Biochemist: This site on a sigma-70 family RNA polymerase sigma factor from Frankiaceae mixes greasy and aromatic side chains with charged ones. How does a minibinder complement both?

The target is: MTERADRPEPVAPAPLAPQRRSPVPADSRVVAAFSGFYREDMPRLVAFLMWLGAQPADAVEIAQDTMTEVFRRWDDLTTPKAWARTVASRAYGRRLATLREDPVDDPAASVPTPPGSTGIDALVDTHEVVALFAQLPMRQRQVMAWTFDGFTPAEISAELGLSAEAVRASLYKARATLVRLRKEADPR

The starting binder is: MFTKEELKELLKQLQKEFEKLEKMKKSGSDSDEFTRYALKIAFLIAFLLEQLEKSDGDDDDIKEIYATLIIFAKKVMAHSPDAAEFLKQL

The two are predicted to dock like this:
């Protein structure tokens, strides 16, 4: 029996009841509020996608499309940061499924530098973080990407449809793997 | 954050999307679709400008990218009041 994590509340929602509003908001208050969100969150969203494995140009493109949808839905979203990650990660997942028909590129040829984190979680803010994350199983990589983006285990649990215990177990395994891989890369 | 090579690639992406916007204008496209696309272009311009603020302002390649972005910003602002308002906020 396959367990489904199929209850993400910010799934691309069904169309709202008849929309009589302008498709693109012209209200200057909405534009101002969105602009503040965009400035804070766009670089983080790009980094999040690169931690999942996206190339820089693809990460920016997916992030742009996602932010366009956040703008359109601004008044309807209560958690735009989390909604954006769910939408963007699913868009990246669809892109990966399409890429299976193309020749495999050398993943080491382009290793982007994610935007920073600080402290212990900011061990390296270069290609090493992206390369290390690429060695994690996808579930562990997802949980680590959400964690590096500042979400708590409880928030990750709600967004990924996992128990909080499953999220913490994935974090433990991921961190243990990353510590081991760093030791092997710098034995001397 | 982004290397000069990555910024140049994103600039090529911007140019391609702007060419598509110009085609939409000439064909008399739906004004809602045109406005949405102009906003998408404005979002990319804003992102690139922010990345350039973190770069070496004396670098000739960075200066050229900046000048190109300003040209695209002026053009998209002339096409869309929503894009103009967004870019003014940043």
């Amino acid at each position: 029996m396959t367990e489904r994590a199929d209850r993400p509340e910010p799934v691309a929602p069904a169309p709202l009841a008849p929309q009589r509003r302008s498709p693109v908001p012209a209200d200057s208050r909405v534009v101002a509020a969105f602009s503040g969100f965009y400035r804070e969150d766009m670089p983080r969203l790009v980094a999040f996608l690169m931690w999942l494995g996206a190339q820089p140009a693809d990460a920016v493109e997916i992030a742009q499309d996602t932010m366009t949808e956040v703008f359109r839905r601004w008044d309807d979203l209560t958690t735009p940061k989390a909604w954006a990650r769910t939408v963007a990660s699913r868009a990246y997942g669809r892109r990966l499924a399409t890429l299976r028909e193309d020749p495999v590129d050398d993943p080491a040829a382009s290793v982007p530098t994610p935007p920073g984190s600080t402290g212990i979680d900011a061990l390296v803010d270069t290609h090493e973080v992206v390369a290390l994350f690429a060695q994690l199983p996808m579930r562990q990589r997802q949980v680590m990407a959400w964690t590096f983006d500042g979400f708590t285990p409880a928030e990750i649990s709600a967004e990924l449809g996992l128990s909080a215990e499953a999220v913490r177990a994935s974090l433990y395994k991921a961190r243990a793997t990353l510590v081991r891989l760093r030791k092997e890369a710098d034995p001397r | 954050m982004f290397t000069k090579e990555e910024l140049k690639e994103l600039l090529k992406q911007l140019q391609k999307e702007f060419e598509k916007l110009e085609k939409m204008k000439k064909s008399g496209s739906d004004s809602d679709e045109f406005t949405r696309y102009a906003l998408k272009i404005a979002f990319l311009i804003a992102f690139l400008l922010e990345q350039l603020e973190k770069s070496d302002g004396d670098d000739d390649d960075i200066k050229e990218i900046y000048a190109t972005l300003i040209i695209f910003a002026k053009k998209v602002m002339a096409h869309s009041p929503d894009a103009a308002e967004f870019l003014k906020q940043l």

Structural biologist: The structures and binding outcomes are all computed, and none has been measured. The residues changed are the binder's, and the partners they touch are the target's.

Biochemist: The first step puts lysine in place of Glu6, histidine in place of Phe43 and asparagine in place of Asp82. What happens?

Structural biologist: Glu6 touches target Pro56, Asp82 grazes Val24 through Ala26, and Phe43, on helix 2, nestles among Phe34, Tyr38, Met67, Thr68 and Phe71. Predicted affinity decreases sharply. No reliable pose emerges, though histidine may be too polar for that pocket.

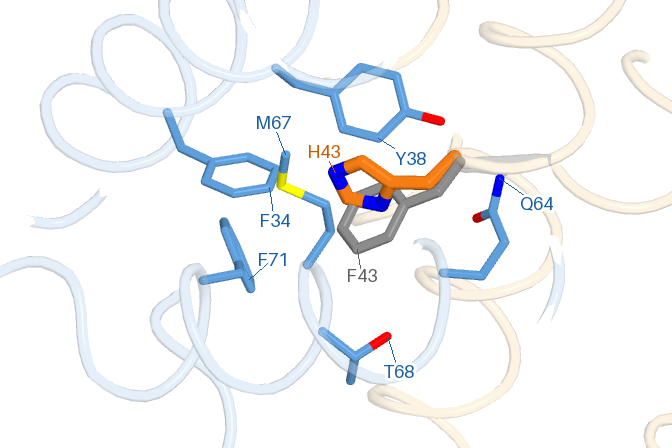
Histidine (orange) in place of Phe43 (gray), overlaid on the earlier pose, with target Phe34, Tyr38 and Phe71 (blue). In every panel, a dashed line is a polar contact in that particular model; the text goes by what most predictions agree on, which may be fewer bonds.

Biochemist: What about glycine in place of Met1 and serine in place of Thr35?

Structural biologist: Neither original holds a lasting contact. Predicted binding is improved, making this the working design. Gly1 only brushes target His127, so the contacts don't explain the gain.

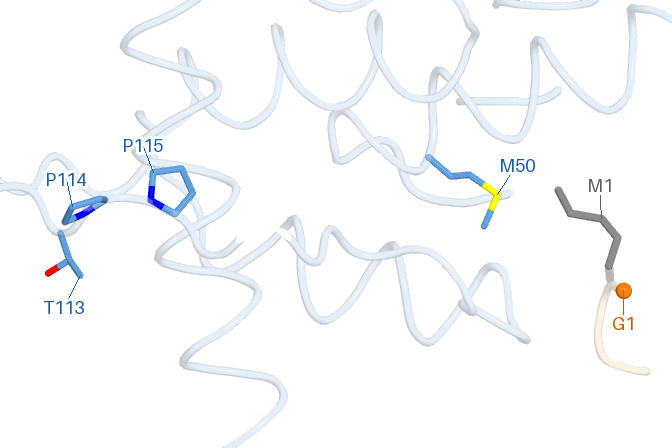
Glycine in place of Met1, with target Met50 and Pro114.

Biochemist: And leucine in place of Phe43, with glutamine in place of Ser80?

Structural biologist: Phe43 occupies its pocket, while loop residue Ser80 has no partner. This comes out far behind in the prediction. Leu43 keeps Phe34, Tyr38 and Met67 but misses Thr68 and Phe71, perhaps filling the space less well than a ring.

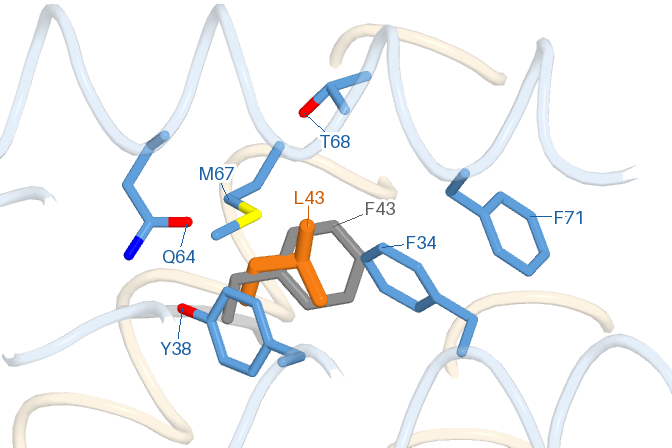
Leucine in place of Phe43, with target Tyr38, Thr68 and Phe71.

Biochemist: How about tyrosine in place of Leu44 and alanine in place of Glu50?

Structural biologist: On helix 2, Leu44 meets target Gln64, and Glu50 skims Arg39 and Pro43. Predicted binding is essentially unchanged, so neither change stays. Tyr44 adds Val60, but binder Phe2 and Glu6 lose Pro56, possibly offsetting that.

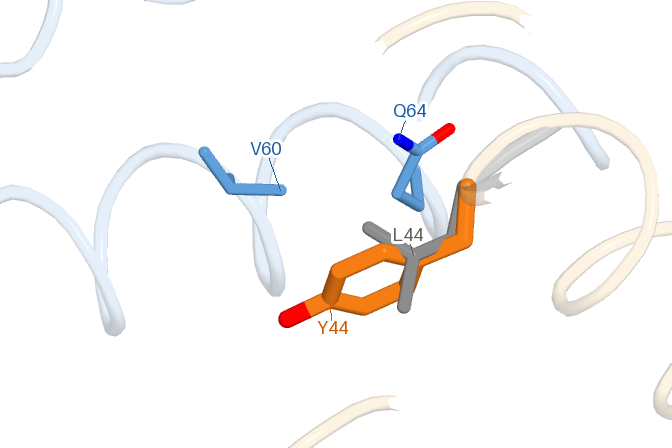
Tyrosine in place of Leu44, with target Val60 and Gln64.

Biochemist: What follows from arginine in place of Gln13, alanine in place of Arg36 and leucine in place of Phe86?

Structural biologist: Gln13 hydrogen-bonds to target Gln64, Arg36 lies against Arg72, and Phe86 covers Phe34, Ser35 and Tyr38. Predicted affinity increases, and all three join the working design. In a shifted pose, Arg13 forms salt bridges with Asp58 and Glu61, despite target Arg95 nearby. Ala36 removes a positive charge facing Arg72, while Leu86 just grazes Ser35. Better charge matching is plausible, but no change is isolated.

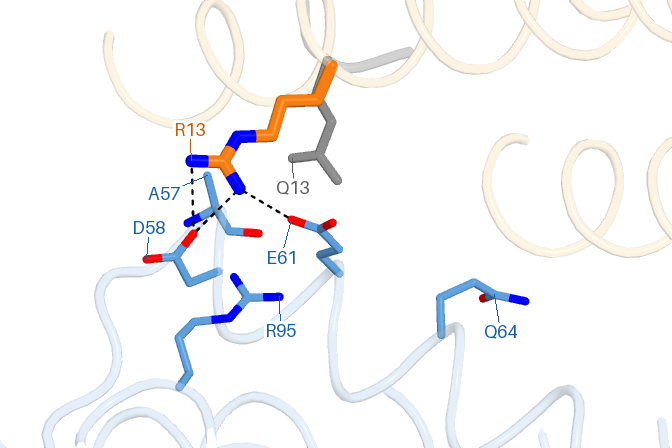
Arginine in place of Gln13, with target Asp58, Glu61 and Arg95.

Biochemist: Then methionine in place of Arg13, alanine in place of Lys26 and glutamate in place of Asp32?

Structural biologist: Only Arg13 has steady partners, including that acidic pair. The variant is predicted to bind much more weakly. The pose moves and Met13 touches Val60, which probably cannot compensate for the lost salt bridges.

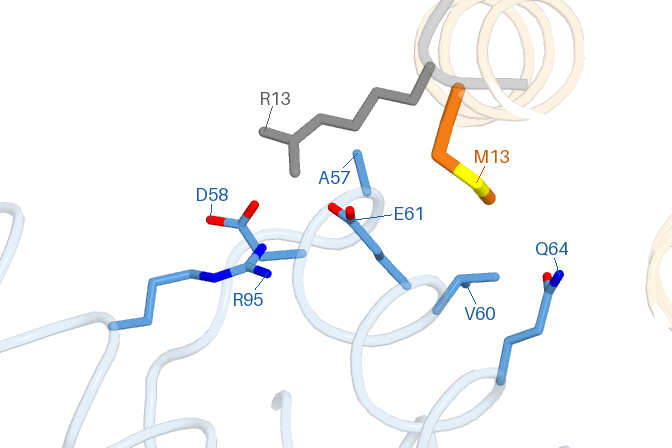
Methionine in place of Arg13, with target Asp58, Val60 and Glu61.

Biochemist: What of glutamine in place of Glu17, glycine in place of Leu44 and leucine in place of Gln89?

Structural biologist: Leu44 rests against target Gln64, and the others lack stable contacts at this point. This comes out ahead in the prediction and becomes the working design. The binder resettles: Gln17 hydrogen-bonds to Gln64, which Gly44 scarcely reaches, and Leu89 lies against Val31 and Ser35, with a backbone hydrogen bond to Arg39. The added polar and greasy contacts may both contribute.

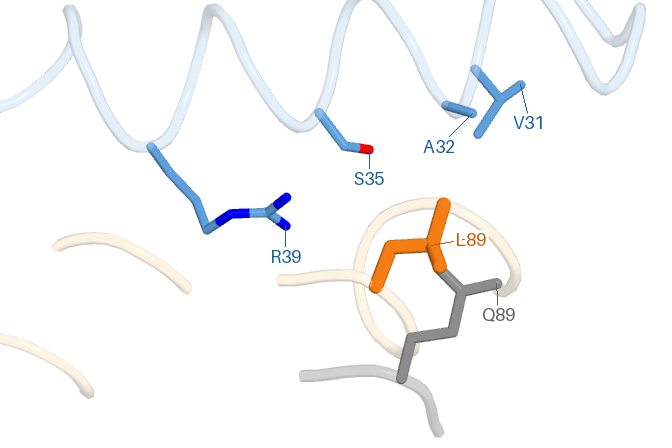
Leucine in place of Gln89, with target Val31, Ser35 and Arg39.

Biochemist: Suppose we have serine in place of Phe2, tyrosine in place of Gly44 and asparagine in place of Leu90?

Structural biologist: At the binder's ends, Phe2 contacts target Met50 and Pro56, and Leu90 contacts Ser35, Tyr38 and Arg39. Gly44 sits near Gln64. Predicted binding is greatly reduced. Tyr44 reaches Val60 and Gln64 in an altered pose, but Ser2 and Asn90 disengage. Since tyrosine is tolerated earlier, losing the hydrophobic ends seems the likelier cause.

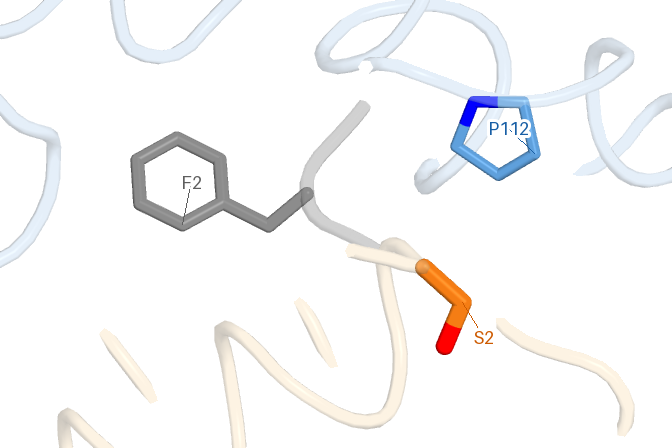
Serine in place of Phe2, with target Pro112 and the old binder overlaid on the new pose.

Biochemist: And proline in place of Glu6, tyrosine in place of Phe43 and glutamine in place of Phe47?

Structural biologist: Glu6 touches target Pro56 and hydrogen-bonds to His127, Phe43 fills its pocket, and Phe47 spans Met42, Pro43, Val46 and Val60. Predicted affinity decreases steeply. Tyr43 keeps the pocket contacts despite a pose shift, but Pro6 loses His127 and Gln47 retains only Met42 from its greasy patch. Either loss could matter.

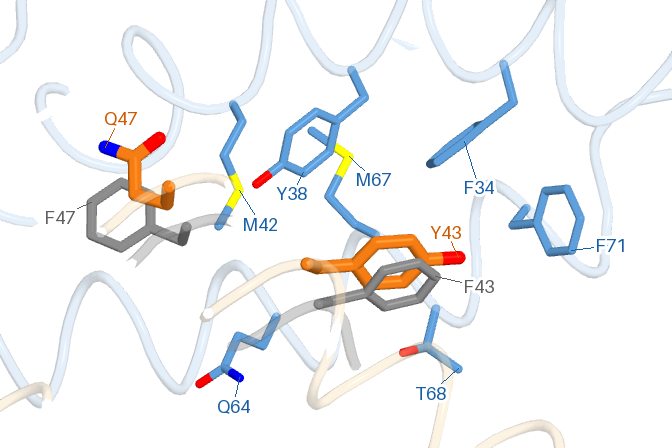
Tyrosine in place of Phe43 and glutamine in place of Phe47, with target Tyr38 and Met42.

Biochemist: What about arginine in place of Leu10, asparagine in place of Leu14 and alanine in place of Leu90?

Structural biologist: Leu10 leans on target Ala57 and Val60, Leu14 brushes Gln64, and Leu90 covers Ser35, Tyr38 and Arg39. This is predicted to bind worse. Arg10 gains a salt bridge to Glu61 while binder Lys40 loses its own, and Asn14 and Ala90 touch little. A traded salt bridge may not repay the lost packing.

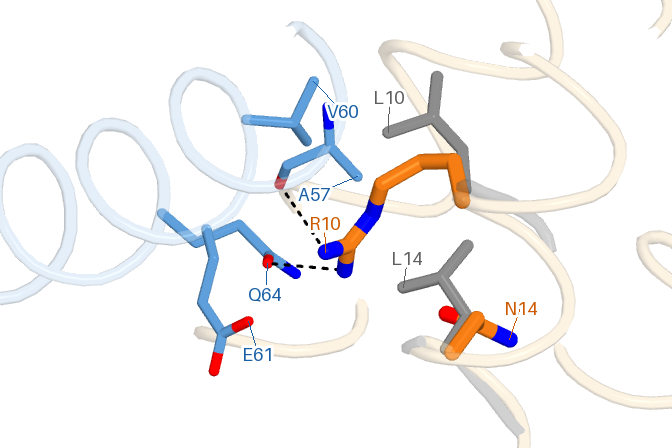
Arginine in place of Leu10 and asparagine in place of Leu14, with target Glu61 and Gln64 and the old binder overlaid.

Biochemist: How do proline in place of Gly1, tryptophan in place of Phe43 and methionine in place of Leu90 fare?

Structural biologist: Gly1 makes a backbone hydrogen bond to target His127, and Phe43 and Leu90 sit as before. Predicted binding is reduced. Trp43 adds Gln64, Phe71 and a hydrogen bond to Thr68, but Pro1 loses the His127 bond and Met90 loses Arg39. Those losses, or tryptophan's bulk, may outweigh the additions.

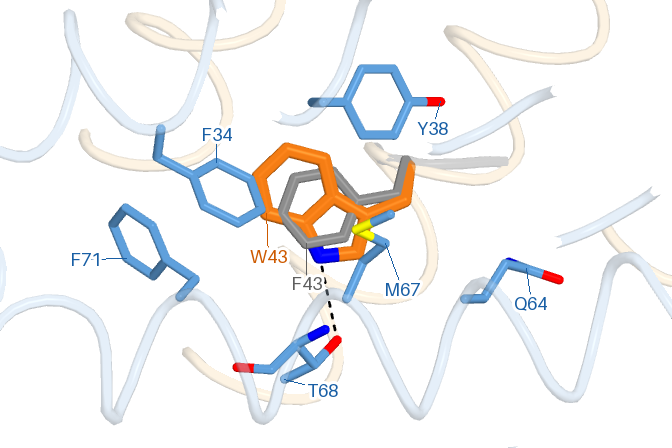
Tryptophan in place of Phe43, with target Gln64, Thr68 and Phe71.

Biochemist: And valine in place of Leu39, alanine in place of Glu50 and isoleucine in place of Asp82?

Structural biologist: Leu39 touches target Phe71, Glu50 is unpartnered, and Asp82 skims Ala26 and Phe71. The prediction is about level, so the working design stands. Val39 keeps Phe71, and Ile82 settles against Val24, Ala26 and Phe71, suggesting that extra packing there adds little.

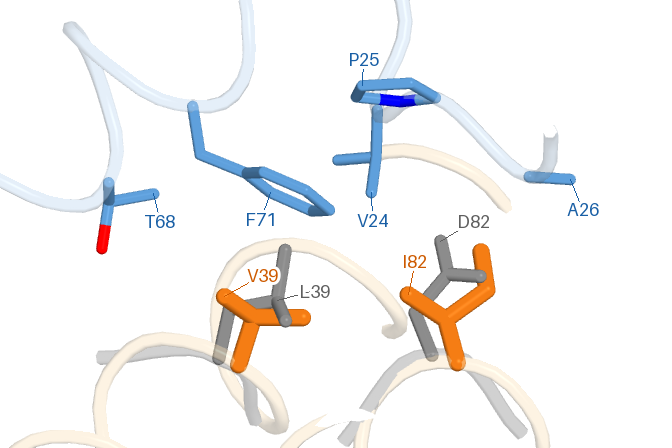
Isoleucine in place of Asp82 and valine in place of Leu39, with target Val24, Ala26 and Phe71.

Biochemist: What happens with tyrosine in place of Phe2, leucine in place of Gln17 and leucine in place of Phe43?

Structural biologist: The originals engage target Met50 and Pro56, Gln64, and the aromatic pocket, respectively. The variant is predicted to bind far worse. Tyr2 moves to Val60, Leu17 loses the hydrogen bond, and Leu43 misses Thr68. Leu43 accompanies another large drop, which makes it suspect, though it never appears alone.

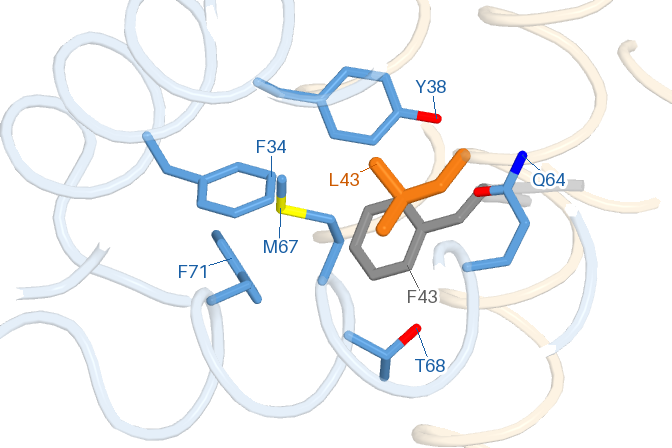
Leucine in place of Phe43, with target Phe34, Met67 and Thr68.

Biochemist: Then asparagine in place of Gly44, methionine in place of Glu85 and tryptophan in place of Leu90?

Structural biologist: Gly44 grazes target Gln64, Glu85 touches Val31, and Leu90 meets Ser35, Tyr38 and Arg39. Predicted affinity decreases. Asn44 contacts Gln64, but Met85 disengages and Trp90 misses Tyr38. The pose shifts, perhaps to accommodate the larger side chains.

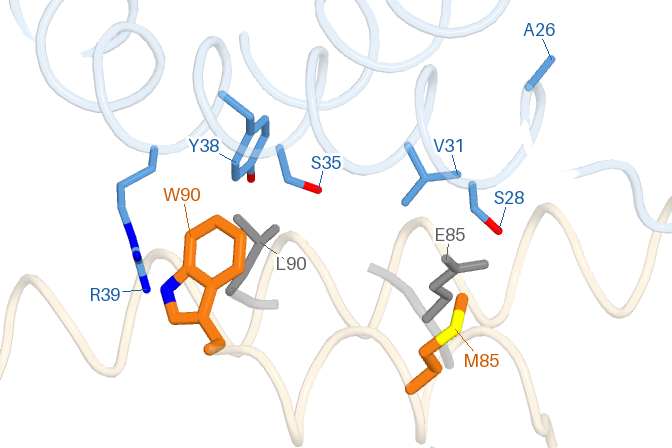
Tryptophan in place of Leu90 and methionine in place of Glu85, with target Val31, Tyr38 and Arg39.

Biochemist: What about asparagine in place of Gln17 and phenylalanine in place of Leu86?

Structural biologist: Gln17 bonds to target Gln64, and Leu86 now touches Val31, Phe34 and Phe71. Predicted binding is about unchanged, and neither change is kept. Asn17 hydrogen-bonds to Glu61 instead, and Phe86 covers Phe34, Ser35 and Tyr38, apparently comparable exchanges.

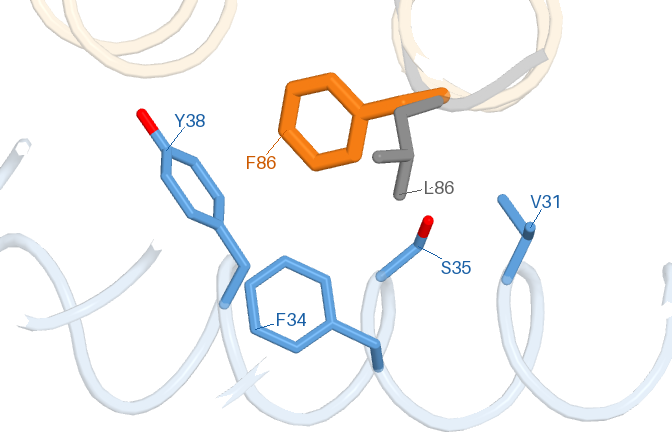
Phenylalanine in place of Leu86, with target Phe34 and Tyr38 and the old binder overlaid.

Biochemist: Which design leads overall?

Structural biologist: The working design from the seventh step, which is predicted to bind far more tightly than the start. It carries Gly1, Arg13, Gln17, Ser35, Ala36, Gly44, Leu86 and Leu89.

Its sequence is: GFTKEELKELLKRLQKQFEKLEKMKKSGSDSDEFSAYALKIAFGIAFLLEQLEKSDGDDDDIKEIYATLIIFAKKVMAHSPDAAELLKLL

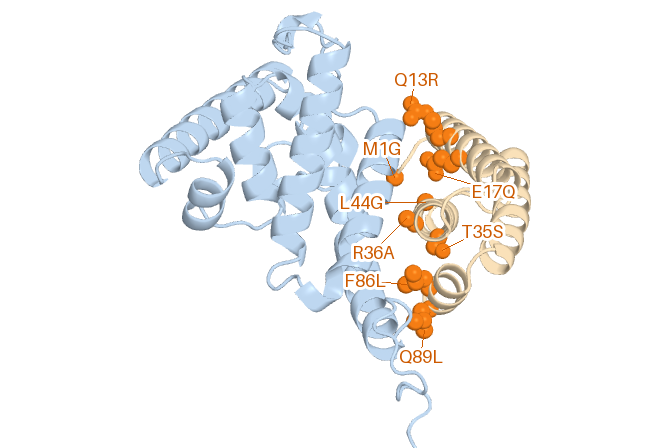
The final complex, with the target pale blue, the binder pale orange and side chains differing from the start as orange spheres.

Biochemist: So what does this target want from a binder?

Structural biologist: The predictions favor a hydrophobic center, with binder Phe43 against target Phe34, Tyr38 and Met67, and binder Phe47 against Met42, Val46 and Val60. Nonpolar Phe2, Leu10, Leu89 and Leu90 extend the binder's footprint, and position 86 appears to accept leucine or phenylalanine. Alongside, they favor positive Arg13 and Lys40 facing the target's acidic Asp58, Glu61 and Asp65, an amide at 17, and a small neutral residue at 36, opposite target Arg72.

Because changes come in groups, individual credit remains an inference. Still, the predictions argue against replacing Phe43, removing the charge at 13, putting polar side chains at 2, 47 or 90, or making Leu90 much smaller or bulkier.